Substitutions in a nanobody modelled against PTS lactose/cellobiose transporter subunit IIA

A tryptophan, the only one in the target sequence, lay among largely charged and polar neighbors on a helical surface of PTS lactose/cellobiose transporter subunit IIA from Entomoplasmatales. The binder was a nanobody of 125 residues, and each trial altered the best design so far and was compared with it. All structures and effects on binding described here were predicted by computer, not measured in a laboratory.

Target sequence: MEKVSTIDISMQLIGISGDSKATALVAIKKAKSGDFDKAWELCNTAKEKLTEVHKIHAEIIQTEAAGKNYDINTLYIHAQDHFTSAMIINDLAENIIELYELNKK

Starting nanobody: QVQLQESGGGLVQAGGSLRLSCAASGGIFGLNAMGWFRQAPGKEREFVAASKWNGGSTYYADSVRGRFTISRDNAKNTVYLEMNSLKPEDTAVYYCAARNRGLADADDLSLWDFWGQGTQVTVSS

Co-folded model of the target and the binder:
């Protein structure tokens, strides 16, 4: 019984999610140093990268709803961990940047 | 680009209520906050209320606190301003605004990136 390969999707999820997380973490550092214009620019860039990950994830769900089975393996699970952590880091980054802005007053 | 369209303005008697709507379209994914400003004839545009796009944080000008409520419907990409106990002093053009940052310094006009065309609210005595 053939399964749909997940290698390319997993590498895309890891790469894009990793970029998004790194960008969001740099955004926090900019806020810590008082550069709020750059902090919000980077935060929004990280969120745009995350939109691409959401599109990939939606494709996976649609393929499975159509009755096809993805090859679920350790790399695929690891890629999902990167996706989840990117979502969490982006949500936290928005709040942390706002806290730095509020505390500068 | 983000586009904002207000609706719901009109004429209302003092003590009455009115609900303004602002629908956002275009590249809205990066929005962090939406809000309302108003401008009476011969006066500077002033802050009314703001809400974070995600989460429940809200902020109000002192002159409207307790009378106006800002809310949002993320499924429709729309923010609302429910105005109760309206006074003649509330007469103004009301503008919807949006920005790519949180609510710090929400009353600073220069920190709002996108603006609607405005809707007239007139409160008669």
């Amino acid at each position: 019984m053939e399964k749909v390969s997940t290698i390319d999707i997993s590498m895309q999820l890891i790469g894009i999610s990793g970029d998004s997380k790194a960008t969001a973490l740099v955004a926090i550092k900019k806020a810590k140093s008082g550069d709020f214009d750059k902090a919000w620019e980077l935060c929004n860039t990280a969120k745009e990268k995350l939109t691409e990950v959401h599109k990939i994830h939606a494709e996976i769900i649609q393929t499975e709803a159509a009755g096809k089975n993805y090859d679920i393996n350790t790399l695929y699970i690891h890629a999902q961990d990167h996706f989840t952590s990117a979502m969490i880091i982006n949500d936290l980054a928005e709040n942390i940047i706002e806290l730095y802005e509020l505390n500068k007053k | 680009q983000v586009q904002l369209q207000e609706s719901g303005g009109g004429l209302v008697q003092a003590g009455g209520s009115l609900r303004l709507s602002c629908a956002a379209s275009g590249g809205i994914f990066g929005l962090n906050a939406m809000g309302w400003f108003r401008q009476a004839p011969g006066k500077e545009r002033e802050f009314v209320a703001a809400s974070k796009w995600n989460g429940g944080s809200t902020y109000y000008a002192d002159s409207v606190r307790g009378r106006f409520t800002i809310s949002r419907d993320n499924a429709k990409n729309t923010v609302y301003l429910e105005m109760n106990s309206l006074k003649p002093e509330d007469t103004a053009v009301y503008y919807c605004a949006a920005r790519n940052r949180g609510l710090a310094d929400a009353d600073d006009l220069s920190l709002w990136d996108f603006w609607g065309q405005g809707t007239q609210v007139t409160v008669s005595s």

Residues were numbered sequentially along each chain, without an antibody numbering scheme, and every substitution was in the binder. The starting design could not be placed on the target with confidence, so its residues had no dependable contacts.

(1) The first trial changed leucine 31 to glutamine in the CDR1 loop and arginine 101 to glycine in CDR3. The variant ranked lower than the start. Its placement was also uncertain, and no contacts explained the decline.

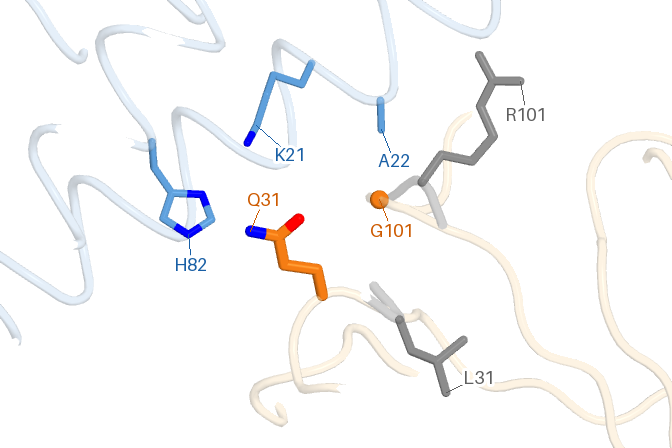
Leucine 31 to glutamine and arginine 101 to glycine near target Lys21, Ala22 and His82, with the old binder laid onto the new pose (old side chains gray, new ones orange, target residues blue). In every panel, a dashed line is a polar contact in that particular model; only those that persist from model to model count as bonds in the text.

(2) Changing asparagine 32 to threonine in CDR1 and glycine 102 to threonine in CDR3 gave a lower rank. No reliable arrangement emerged, and the effects of the two threonines could not be separated.

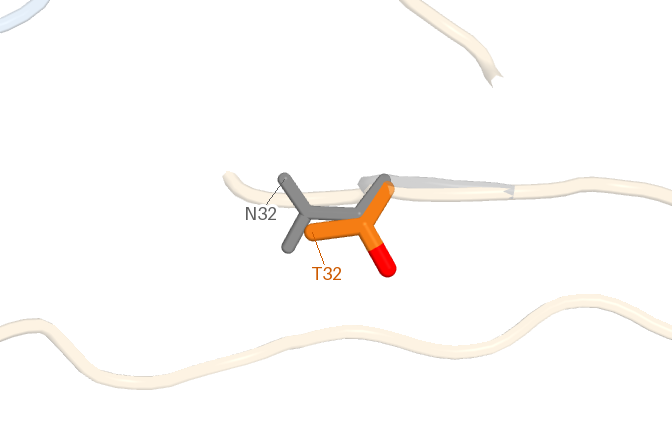
Asparagine 32 to threonine, with the old binder laid onto the new pose and no target residue close enough to draw.

(3) Two CDR3 substitutions came together, arginine 101 to lysine and aspartate 105 to leucine. This design ranked lower. It kept one positive charge and removed a negative one, but its position was too uncertain to suggest a cause.

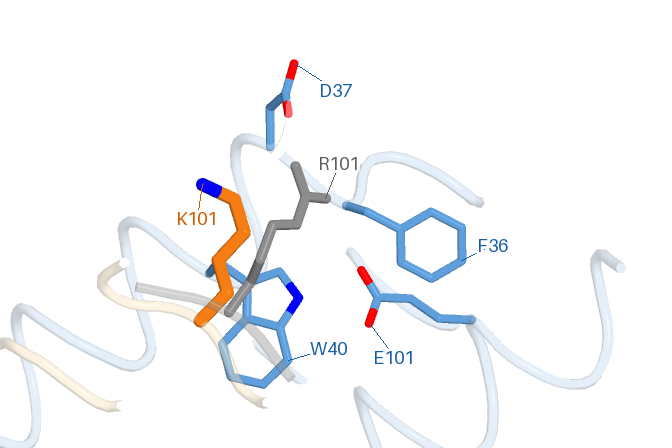
Arginine 101 to lysine, with target Phe36, Asp37, Trp40 and Glu101.

(4) CDR1 was altered alone, from glycine 30 to histidine. The rank was essentially unchanged, and the added ring brought no dependable contact.

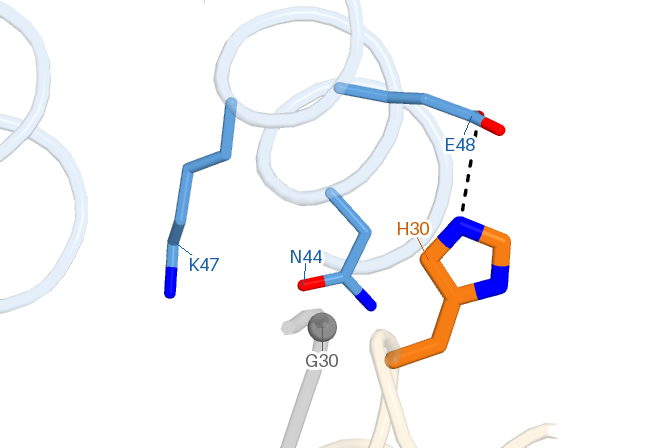
Glycine 30 to histidine, with target Asn44, Lys47 and Glu48.

(5) The same position was changed from glycine 30 to leucine. The variant ranked about level with the start and was not kept. Leu30 did settle against target Asn44 and Glu48, but this contact was evidently insufficient to lift the design.

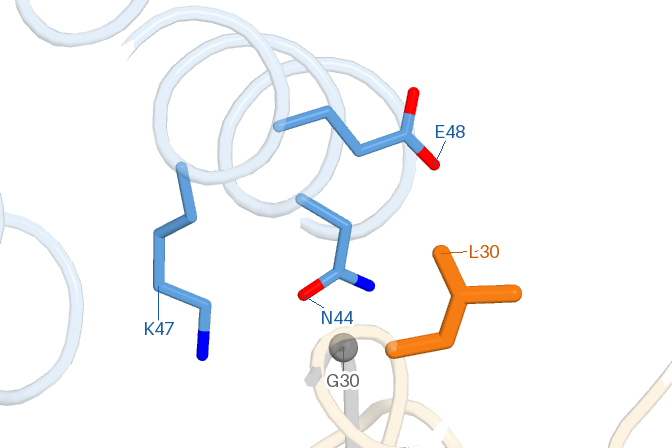
Glycine 30 to leucine, with target Asn44, Lys47 and Glu48.

(6) Glycine 30 to tyrosine was combined with leucine 103 to methionine in CDR3. The rank hardly moved. The binder's placement remained unresolved, and the start was still the best design so far.

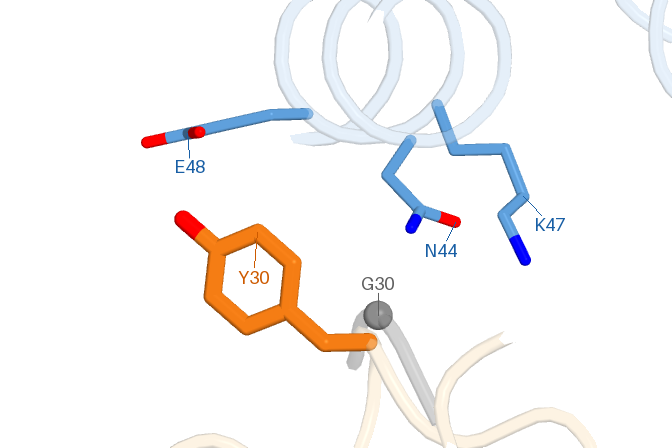
Glycine 30 to tyrosine, with target Asn44, Lys47 and Glu48.

(7) This trial changed asparagine 32 to arginine in CDR1 and leucine 111 to lysine in CDR3. The variant ranked far higher, and both substitutions were carried forward. The binder now had a defined position, in which Arg32 lay against target Trp40 and Glu94, formed a salt bridge with Glu94 and hydrogen-bonded to Asn44, despite the like charge of target Lys47 nearby. Arginine's flat, charged end suits an aromatic ring beside an acid. Since Lys111 made no consistent contact, Arg32 was the likelier cause, though it was not tested alone.

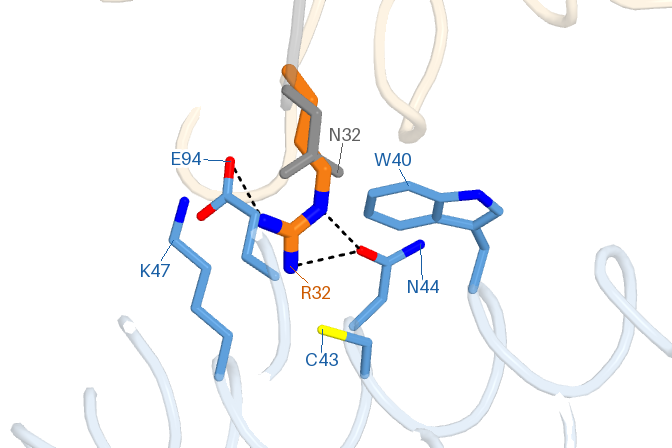
Asparagine 32 to arginine, with target Trp40, Cys43, Asn44, Lys47 and Glu94.

(8) Leucine 31 to arginine was paired with asparagine 100 to leucine in CDR3. Leu31 had grazed target Lys47, and the backbone of Asn100 had hydrogen-bonded to target Asn44. The result ranked far lower, and the binder lost its defined position. Arg31 may have been repelled by Lys47, or Leu100 may have unsettled its loop.

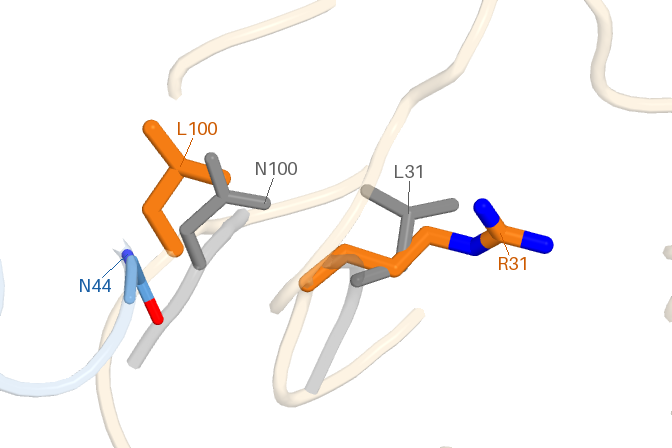
Asparagine 100 to leucine and leucine 31 to arginine, with target Asn44.

(9) The next substitution was glycine 102 to leucine, where the glycine had made only slight contact with target Trp40 and Glu98. The design ranked far lower and could no longer be placed reliably. There was probably too little room for a large side chain, or the loop needed a backbone shape that glycine adopts most easily.

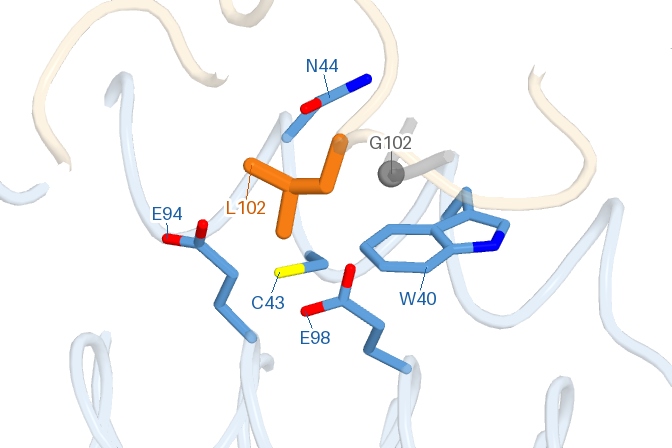
Glycine 102 to leucine, with target Trp40, Cys43, Asn44, Glu94 and Glu98.

(10) Glycine 30 to leucine was tried in the design containing Arg32 and Lys111, where the glycine only brushed target Asn44. It ranked higher and became the best design so far. Leu30 rested against target Asn44, Lys47 and Glu48, whose side chains offer carbon surface beneath their polar tips. The contrast with trial 5 suggested that this packing helped only once other contacts held the binder in place.

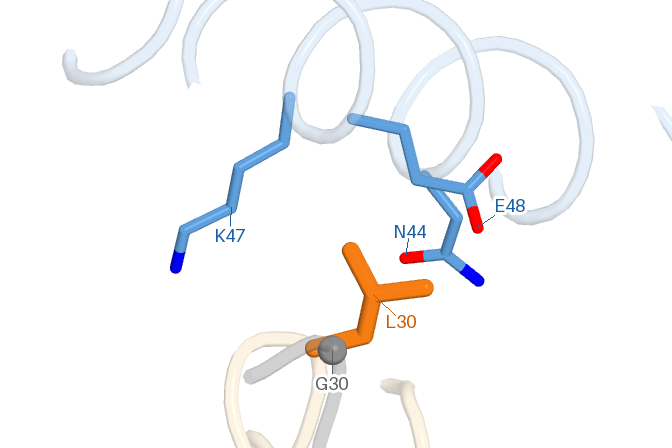
Glycine 30 to leucine, with target Asn44, Lys47 and Glu48.

(11) Arginine 101 to glycine removed a binder side chain that lay against target Trp40 and formed salt bridges with target Asp37 and Glu101. A far lower rank followed, and the placement became uncertain. Glycine supplies neither charge nor side-chain packing, so Arg101 appeared to be a principal anchor.

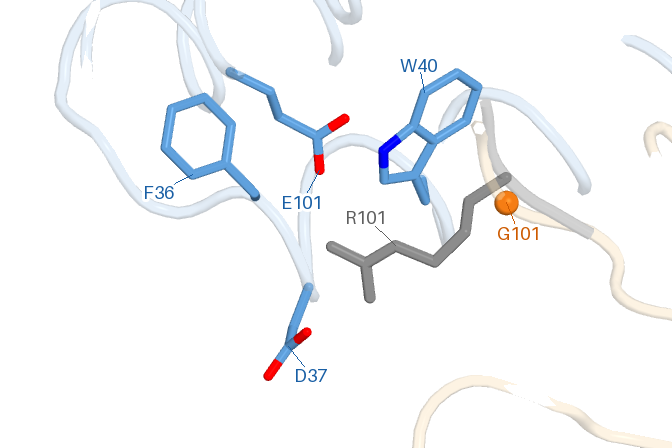
Arginine 101 to glycine, with target Phe36, Asp37, Trp40 and Glu101.

(12) Alanine 33 to glycine altered a CDR1 residue with no consistent target contact. The variant ranked about the same and was not retained. Gly33 also stayed clear of the target, and although the backbone hydrogen bond from binder Leu103 to target Glu98 disappeared, its loss carried no evident cost.

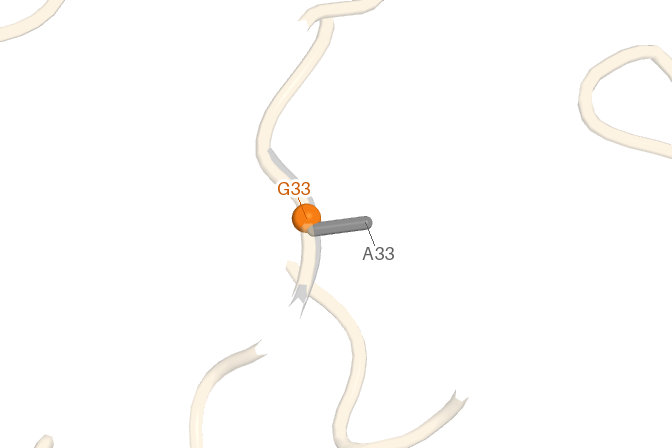
Alanine 33 to glycine, with no target residue close enough to draw.

(13) Leucine 30 to phenylalanine accompanied lysine 52 to glutamate in CDR2. Leu30 had rested against target Asn44, Lys47 and Glu48, while Lys52 had formed a salt bridge with target Glu98. The pair ranked far lower, leaving no trustworthy arrangement. Turning an attraction to Glu98 into a repulsion was a plausible cause, although the larger ring at position 30 may have contributed.

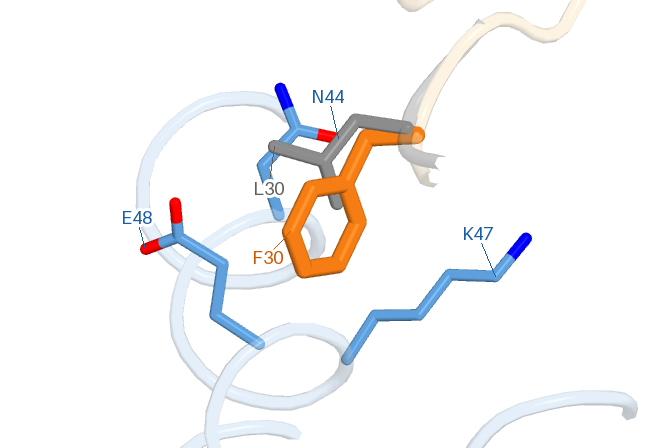
Leucine 30 to phenylalanine, with the variant laid onto the earlier design's pose beside target Asn44, Lys47 and Glu48.

(14) In CDR3, glycine 102 to isoleucine was combined with alanine 104 to tyrosine. The glycine had skimmed target Trp40 and Glu98, and the alanine had nestled against target Glu101 and Leu102. This variant ranked far lower and had no settled position. Crowding at binder position 102 would agree with trial 9, which left the effect of the tyrosine unknown.

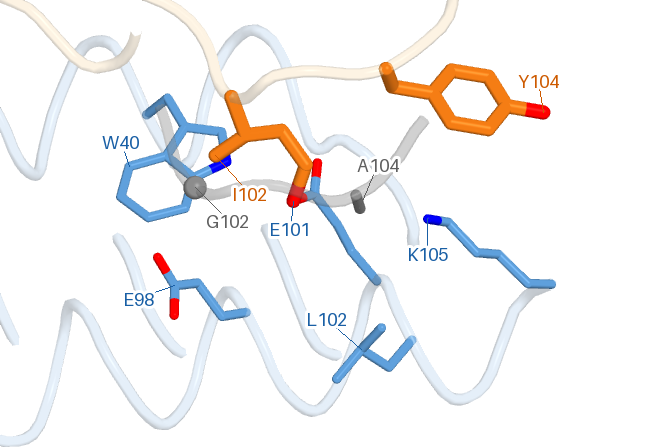
Glycine 102 to isoleucine and alanine 104 to tyrosine, with target Trp40, Glu98, Glu101, Leu102 and Lys105.

(15) Arginine 101 to lysine kept the charge of the residue that bridged target Asp37 and Glu101 and lay against Trp40. The design ranked lower. Lys101 still touched Trp40 but lost the salt bridges, and the easing of a like-charge approach between binder Asp105 and target Glu101 did not compensate. Arginine's longer reach and broader charged group probably mattered in spanning the acids.

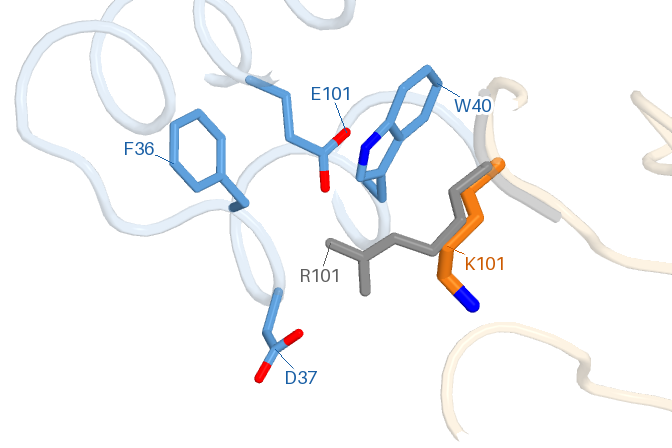
Arginine 101 to lysine, with target Phe36, Asp37, Trp40 and Glu101.

(16) Arginine 32 to glutamine was made alongside tyrosine 59 to tryptophan in CDR2. Arg32 had engaged target Trp40, Asn44 and Glu94, whereas Tyr59 had no lasting contact. Together they ranked lower. Gln32 still lay against Trp40 and Glu94, but a neutral hydrogen bond to Glu94 replaced the salt bridge, and the bond to Asn44 was gone. These losses were the likelier explanation, since Trp59 made no steady contact either.

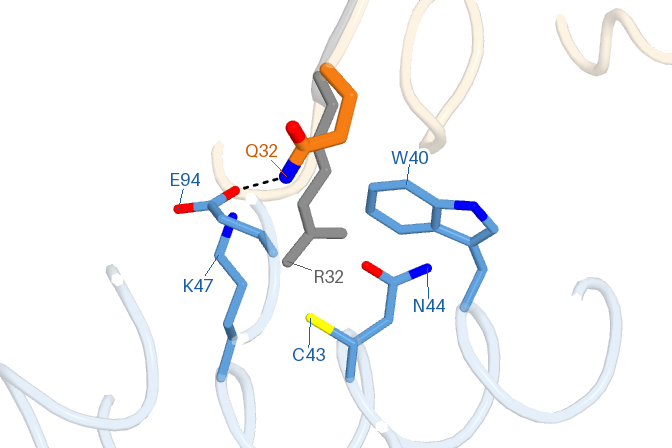
Arginine 32 to glutamine, with target Trp40, Cys43, Asn44, Lys47 and Glu94.

(17) Isoleucine 28 to threonine in CDR1 was paired with asparagine 100 to lysine. Ile28 had no consistent contact, and Asn100 had bonded to target Asn44 through its backbone. The variant ranked higher, and both substitutions were kept. Lys100 preserved the backbone bond and Thr28 gained no partner, so the contacts did not explain the gain. Added positive charge near an acidic surface was one possibility.

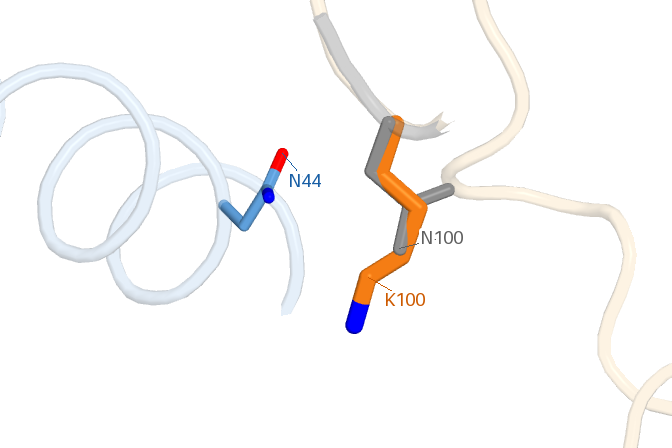
Asparagine 100 to lysine, with target Asn44.

(18) Leucine 30 to phenylalanine was combined with arginine 101 to isoleucine. The leucine had lain against target Asn44, Lys47 and Glu48, and the arginine against target Trp40, Asp37 and Glu101. The design ranked far lower, and its placement became unreliable. Isoleucine cannot form salt bridges, which fitted trials 11 and 15, while Phe30 again could not be judged separately.

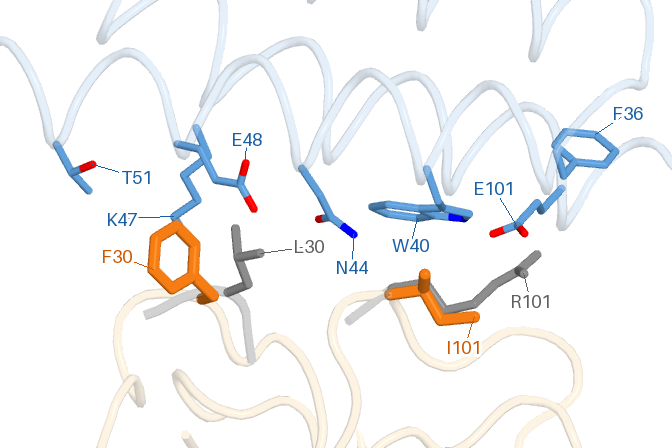
Leucine 30 to phenylalanine and arginine 101 to isoleucine, with target Phe36, Trp40, Asn44, Lys47, Glu48, Thr51 and Glu101.

The best design overall came from trial 17 and carried Thr28, Leu30, Arg32, Lys100 and Lys111. It ranked far higher than the start, although its interface was predicted with only moderate confidence.

Final nanobody: QVQLQESGGGLVQAGGSLRLSCAASGGTFLLRAMGWFRQAPGKEREFVAASKWNGGSTYYADSVRGRFTISRDNAKNTVYLEMNSLKPEDTAVYYCAARKRGLADADDLSKWDFWGQGTQVTVSS

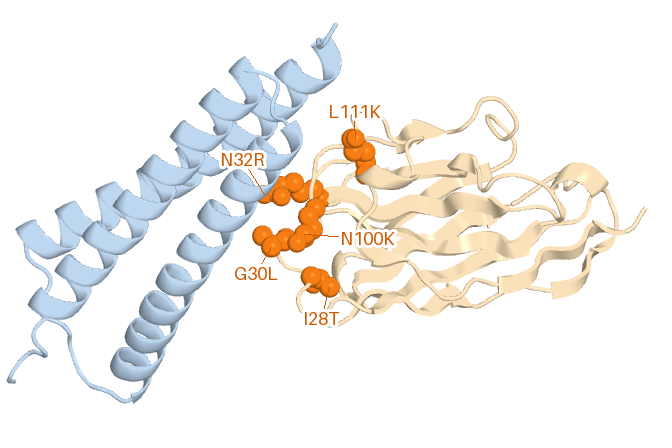
The whole final complex, with the target pale blue, the binder pale orange and the side chains that differ from the start as orange spheres.

The predictions favored a binder that set arginines against target Trp40 and paired them with the surrounding acids: Arg32 with Glu94, and Arg101 with Asp37 and Glu101. Binder Lys52 added a salt bridge to target Glu98, and binder Asp105 paired with target Lys104 while sitting near the like charge of Glu101. Around this charged core, the models favored leucine at binder position 30, against target Asn44, Lys47 and Glu48, and glycine at binder position 102. Binder Phe29 lay against target Glu48 and Thr51, and binder Ala104 against target Glu101 and Leu102. Backbone hydrogen bonds joined binder residues 29, 100 and 103 to target Lys47, Asn44 and Glu98, respectively.

The clearest changes to avoid for predicted binding were replacing binder Arg101, even with lysine, and adding bulk at binder position 102. On the weaker evidence of paired substitutions, the predictions also disfavored a neutral residue at binder position 32 and an acid at position 52, facing target Glu98.